Reshaping a minibinder against a HicB-like antitoxin

The starting design is a helical minibinder of 72 residues that lies across a strand and a helix of its target, a HicB-like antitoxin domain-containing protein from an unclassified Mesorhizobium. All structures and outcomes here are computed, not measured.

Target: MRQYVGLIHKDEASDFGVSFPDFPGVVTAGKNLGESLELAEDALTFHVEGMIEDGQAIPSPTSIECIEADPNHGHQTAIFVRVKID

Starting design: SRRLYEYDEEELEELFRRDPEAMLAFLEWVAEQMDIDRVRRLAERVARGEELSPKAIRRIARFASRQLRRLR

Modelled complex:
Amino acid sequence: MRQYVGLIHKDEASDFGVSFPDFPGVVTAGKNLGESLELAEDALTFHVEGMIEDGQAIPSPTSIECIEADPNHGHQTAIFVRVKID
Amino acid sequence: SRRLYEYDEEELEELFRRDPEAMLAFLEWVAEQMDIDRVRRLAERVARGEELSPKAIRRIARFASRQLRRLR
């Protein structure tokens, strides 16, 4: 079980989006915060399982300290998303 | 005429194995809502008639059961 940082995006119109600095090809959205957290875990798990099946290397989690220090990411709310790797 | 959200995970796995069009419809539904590169690529593979491995189908069915639960 690993934990990766997800970054929450909220815009005026809508949905709570979640992106993953360690997985640029995964961006999810939900109608509210609780739904967004569930979708983020499900989507990331699905993506990582596919990477493993394809023989792709799974990146090590970037620390929240490093992500918060990045001026491009440091103002967004961060969450930890668990992924079962197996 | 049974809706996809009425299936449990095991039923979805069996459905997707026997009916790739149902699996494609699910993948396209996800691709319209979320930007997940792997979902888009899987949809393209199924649309061109590629048979996915049993492991991949189980993975998609598990994902589908979780995604569709919210519609019940």
């Amino acid at each position: 079980m690993r934990q990766y940082v997800g970054l929450i995006h909220k815009d005026e119109a809508s949905d709570f989006g979640v992106s993953f600095p360690d997985f640029p090809g995964v961006v999810t959205a939900g109608k509210n915060l609780g739904e967004s957290l569930e979708l983020a875990e499900d989507a990331l798990t699905f993506h990582v399982e596919g990477m493993i099946e394809d023989g792709q290397a799974i990146p090590s989690p970037t620390s929240i300290e490093c992500i918060e220090a990045d001026p491009n990411h440091g103002h967004q709310t961060a969450i930890f998303v668990r992924v079962k790797i197996d | 005429s049974r809706r996809l959200y009425e299936y449990d995970e095991e039923e979805l796995e069996e459905l997707f194995r026997r009916d790739p069009e149902a699996m494609l419809a699910f993948l396209e539904w996800v691709a319209e809502q979320m930007d997940i590169d792997r979902v888009r690529r899987l949809a393209e593979r199924v649309a061109r008639g590629e048979e996915l491995s049993p492991k991949a189908i189980r993975r998609i069915a598990r994902f589908a059961s979780r995604q569709l639960r919210r519609l019940r």

Binder residues 34 to 37 follow the strand, forming backbone hydrogen bonds with target Gly25 and Val27. Binder Val39, Leu42, Ile60 and Phe63 gather around target Phe46, while binder Arg38, Arg59 and Arg70 form salt bridges along the acidic helix.

What does R38Y/F63H do?

Prediction: It ranks far lower than the start. Arg38 paired with target Asp54, and Phe63 lay against target Asp42, Ala43 and Phe46. The new design cannot be placed reliably, and neither replacement can be blamed individually.

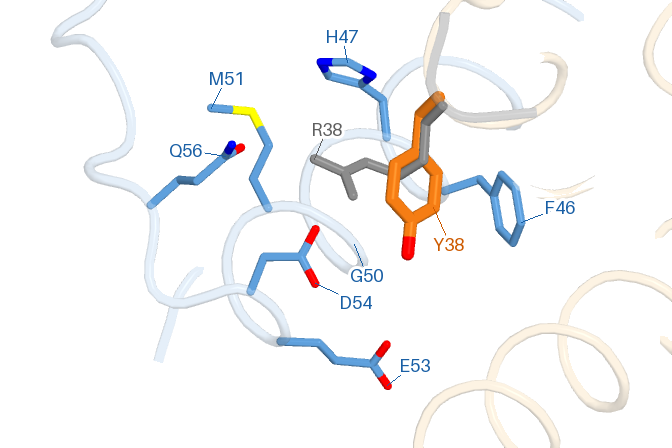
R38Y near target Phe46, His47 and Asp54, with the old side chain gray, the new one orange and target residues blue. Throughout, dashed lines are the polar contacts of just the one model drawn; the discussion ignores those that don't recur across predictions.

How does R38L fare?

Prediction: Predicted binding is essentially unchanged. Leucine gives up arginine's polar bonds to target His47, Asp54 and Gln56 and rests on target Phe46. Nonpolar contact may offset those losses. The starting design stays.

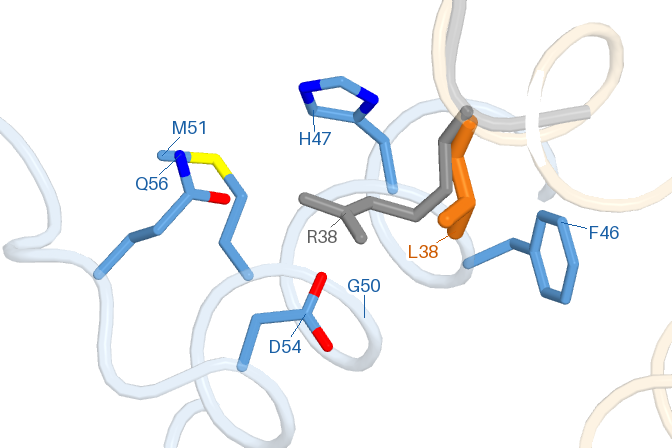
R38L beside target Phe46, Asp54 and Gln56.

What follows from M34W/R66K?

Prediction: The pair is expected to help and is carried forward. Met34 touched only target Thr28; Trp34 also reaches target Ala29 and Leu39 and hydrogen-bonds to the Ala29 backbone. Lys66 forms a salt bridge with target Asp42, which Arg66 simply leaned against. Either replacement could be responsible.

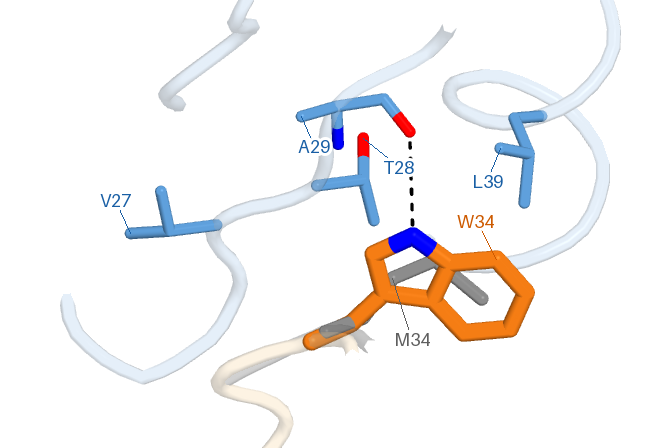
M34W beside target Thr28, Ala29 and Leu39.

What about adding D37Y/R59L?

Prediction: This is predicted to weaken binding. Tyr37 preserves the backbone bond to target Gly25, but Leu59 loses the salt bridge to target Glu53 and contact with target Phe46. Leucine seems poorly suited to the nearby glutamates, although the tyrosine may share the blame.

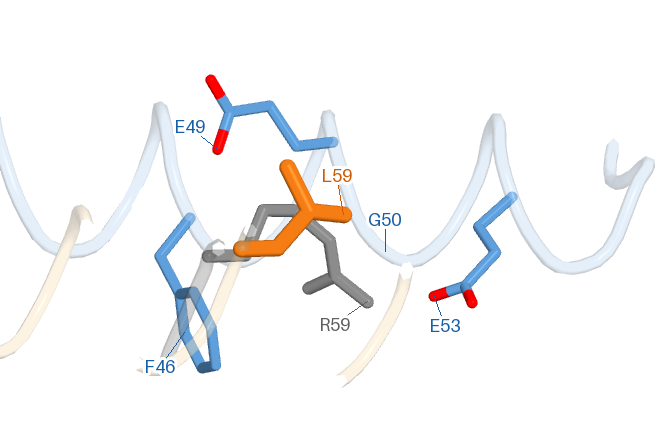
R59L near target Phe46, Glu49 and Glu53.

How does W34F compare?

Prediction: It ranks lower than the best design so far. Phenylalanine still meets target Thr28 and Leu39, but the packing and hydrogen bond at target Ala29 disappear. Its smaller ring lacks tryptophan's NH donor, which may explain the drop.

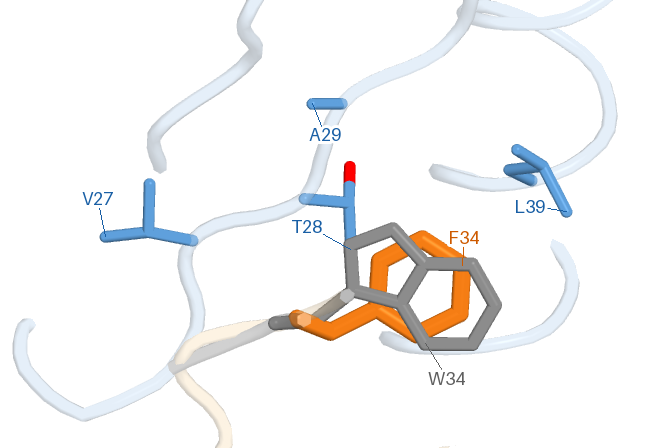
W34F beside target Thr28, Ala29 and Leu39.

What happens with M23V/W34F?

Prediction: Predicted binding is sharply reduced. Phe34 now makes the backbone bond to target Val27, while binder Asp35 and Asp37 lose their backbone pairing. Binder position 23 has no consistent target contact before or after, so the further drop relative to W34F alone may reflect valine disturbing the binder's own packing.

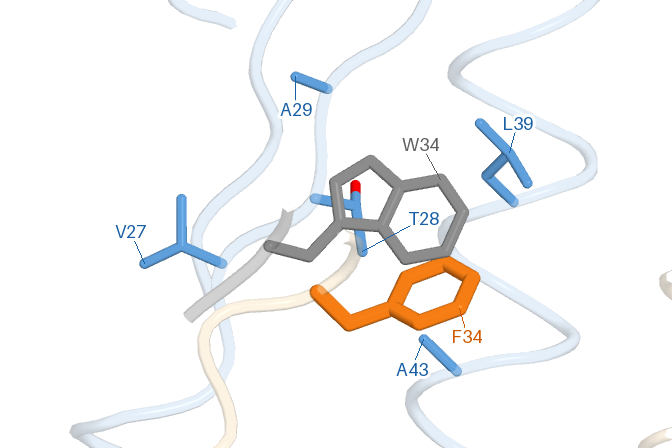
W34F near target Val27, Thr28, Leu39 and Ala43.

Where does L42I/R70E land?

Prediction: It ranks far lower, with no dependable bound arrangement. Leu42 had touched target Phe46, and in the best design so far Arg70 pairs with target Glu38 and Asp42. Glutamate would plausibly repel those acids, but its effect cannot be separated from the isoleucine's.

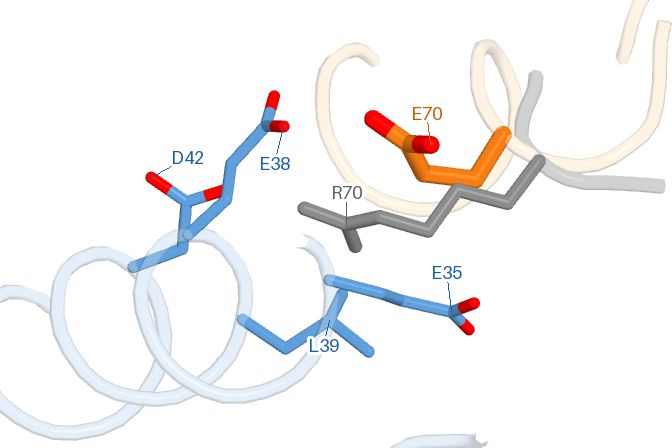
R70E near target Glu35, Glu38 and Asp42.

What is the effect of K55P?

Prediction: The ranking hardly moves, and lysine stays. Both side chains merely graze target Glu53, so there is probably little to gain or lose.

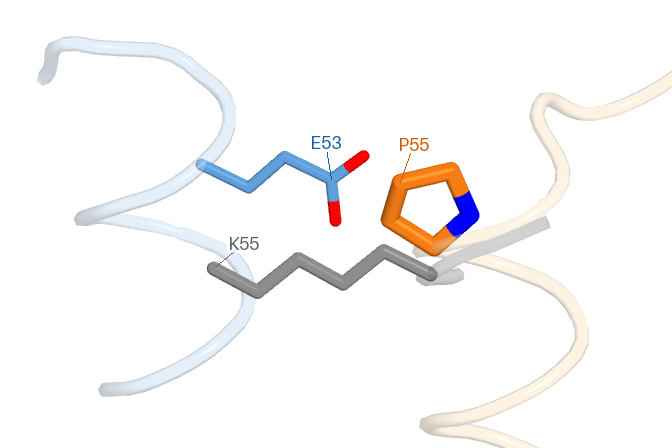
K55P near target Glu53.

What does D35T do?

Prediction: It is predicted to strengthen binding and joins M34W/R66K. The backbone bond to target Val27 persists, and neighbouring binder Ile36 gains contact with target Ala43. Threonine favors extended backbones and removes a negative charge facing an acidic target, though the contacts do not settle the cause.

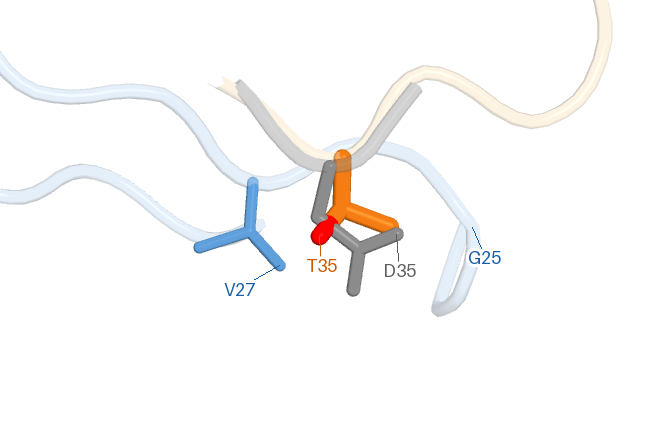
D35T beside target Gly25 and Val27.

How does I36V fare?

Prediction: It is expected to hurt. Isoleucine sat against target Thr28 and Ala43, whereas valine only brushes target Gly25, Ala43 and His47. One carbon fewer apparently leaves this space underfilled.

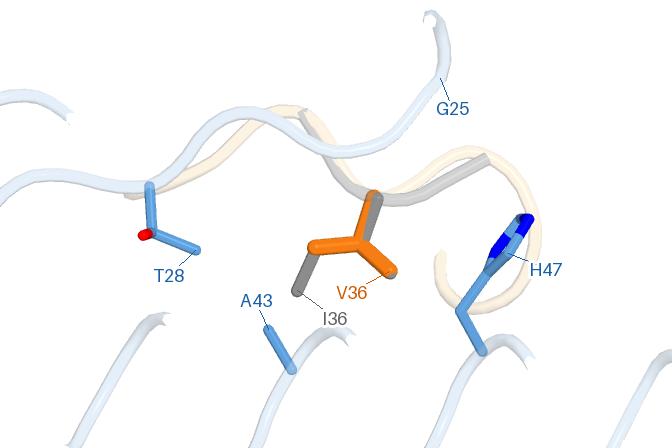
I36V among target Gly25, Thr28, Ala43 and His47.

What comes of the reversal K66R?

Prediction: Predicted binding is about the same, and Lys66 is retained. Either residue now forms a salt bridge with target Asp42. This suggests that tryptophan supplied most of the earlier M34W/R66K gain.

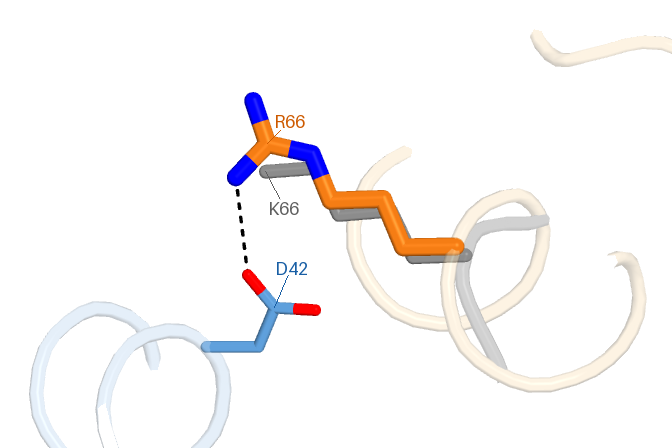
K66R beside target Asp42.

What about A56S?

Prediction: It ranks about level and is not kept. Serine hydrogen-bonds to target Glu53, which alanine scarcely reached. The new bond may do little more than replace bonds to water.

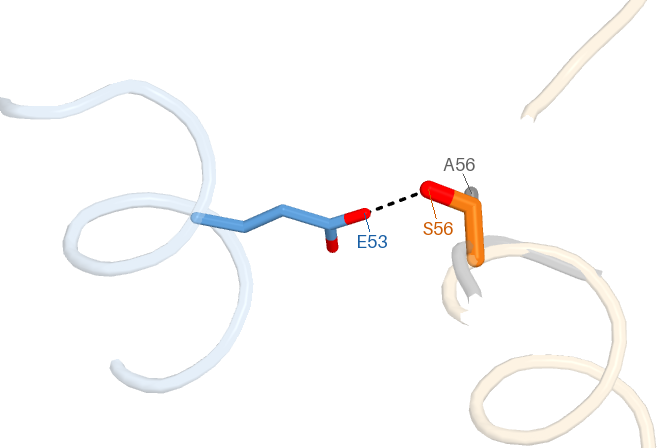
A56S beside target Glu53.

What happens with W34Q/R70P?

Prediction: This design is predicted to bind worse. Gln34 keeps the hydrogen bond to target Ala29 but no longer reaches target Leu39. Pro70 gives up the salt bridges to target Glu38 and Asp42 and may distort its own helix. Either replacement could contribute.

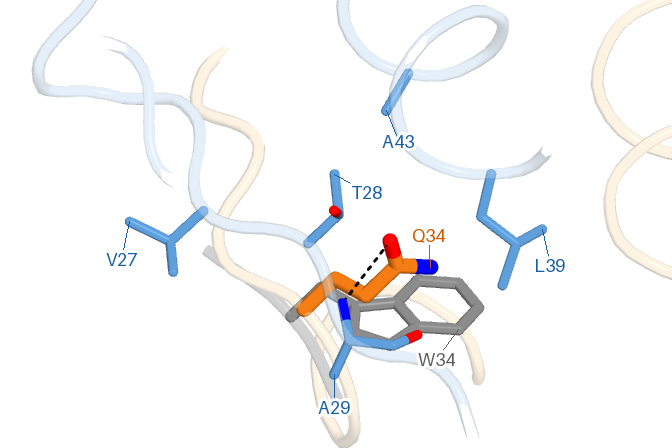
W34Q near target Thr28, Ala29 and Leu39.

How does R59W compare?

Prediction: It is expected to hurt badly. Tryptophan touches target Glu53 but cannot replace arginine's salt bridge. Binder Arg38 also loses its bridge to target Asp54, and binder Ile60 leaves target Phe46, suggesting that the bulky ring unsettles its surroundings.

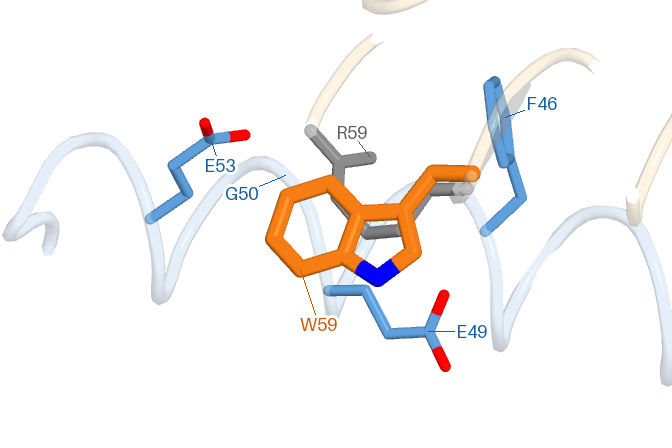
R59W near target Phe46, Glu49 and Glu53.

What does R38Y do alone?

Prediction: Predicted binding is greatly improved, and the replacement is kept. Like arginine, tyrosine lies against target Phe46, His47 and Gly50, and it adds hydrogen bonds with target His47 and Glu53. Binder Arg41 takes over the bonds to target Asp54 and Gln56. The ring seems to suit this surface while offering a hydroxyl that leucine lacked. This casts suspicion on F63H in the first pair, although other positions have changed since.

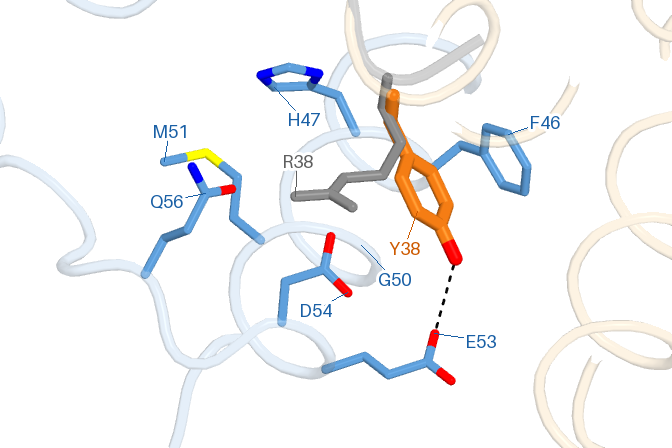
R38Y among target Phe46, His47, Gly50 and Glu53.

What follows from I36F/R41Y?

Prediction: The design ranks far lower. Phe36 adds target Val26 and Phe46 to isoleucine's contacts, but Tyr41 loses the bonds to target Asp54 and Gln56, and binder Tyr38 loses both hydrogen bonds. Crowding, the missing charge or both may be responsible.

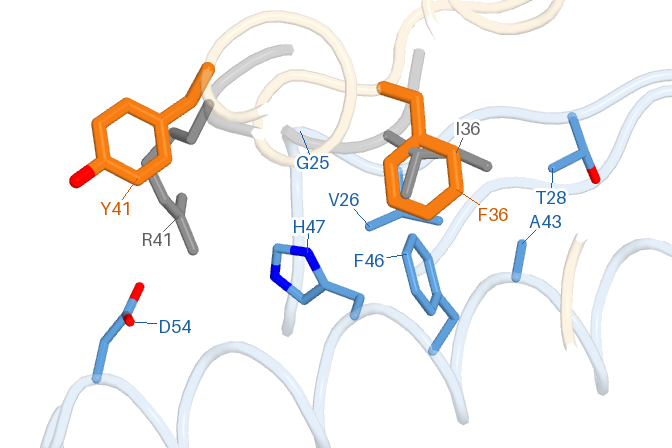
I36F/R41Y near target Val26, Phe46, His47 and Asp54.

The best design overall carries M34W/D35T/R38Y/R66K and is predicted to bind far better than the start, with a confidently modelled interface.

Final design: SRRLYEYDEEELEELFRRDPEAMLAFLEWVAEQWTIDYVRRLAERVARGEELSPKAIRRIARFASKQLRRLR

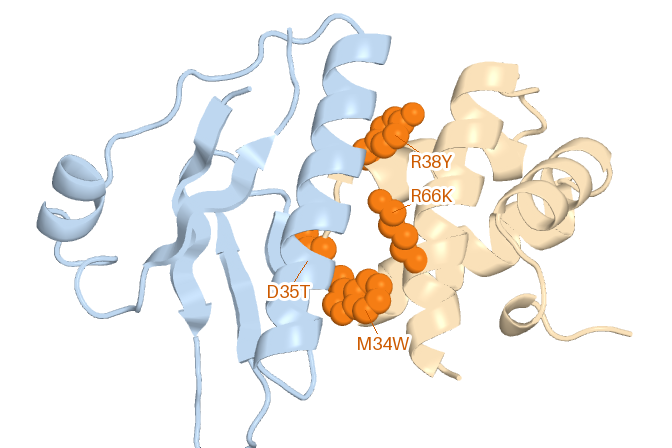
The final complex, with the target pale blue, the binder pale orange and the M34W/D35T/R38Y/R66K side chains as orange spheres.

Along the target's strand, the predictions favor backbone pairing through binder positions 35 and 37, with threonine at 35 and isoleucine at 36. Binder position 34 does best with tryptophan, which both reaches target Leu39 and hydrogen-bonds to target Ala29. Around target Phe46, they favor binder Tyr38 alongside the nonpolar Val39, Leu42, Ile60 and Phe63, although none of those four was varied alone.

Facing the acidic helix, the favored design has arginine at binder positions 41, 59 and 70, and either lysine or arginine serves at 66. The predictions argue against shrinking binder residues 34 or 36, disturbing the backbone pairing, or trading those three arginines for uncharged or acidic residues, with the clearest evidence on charge at position 59.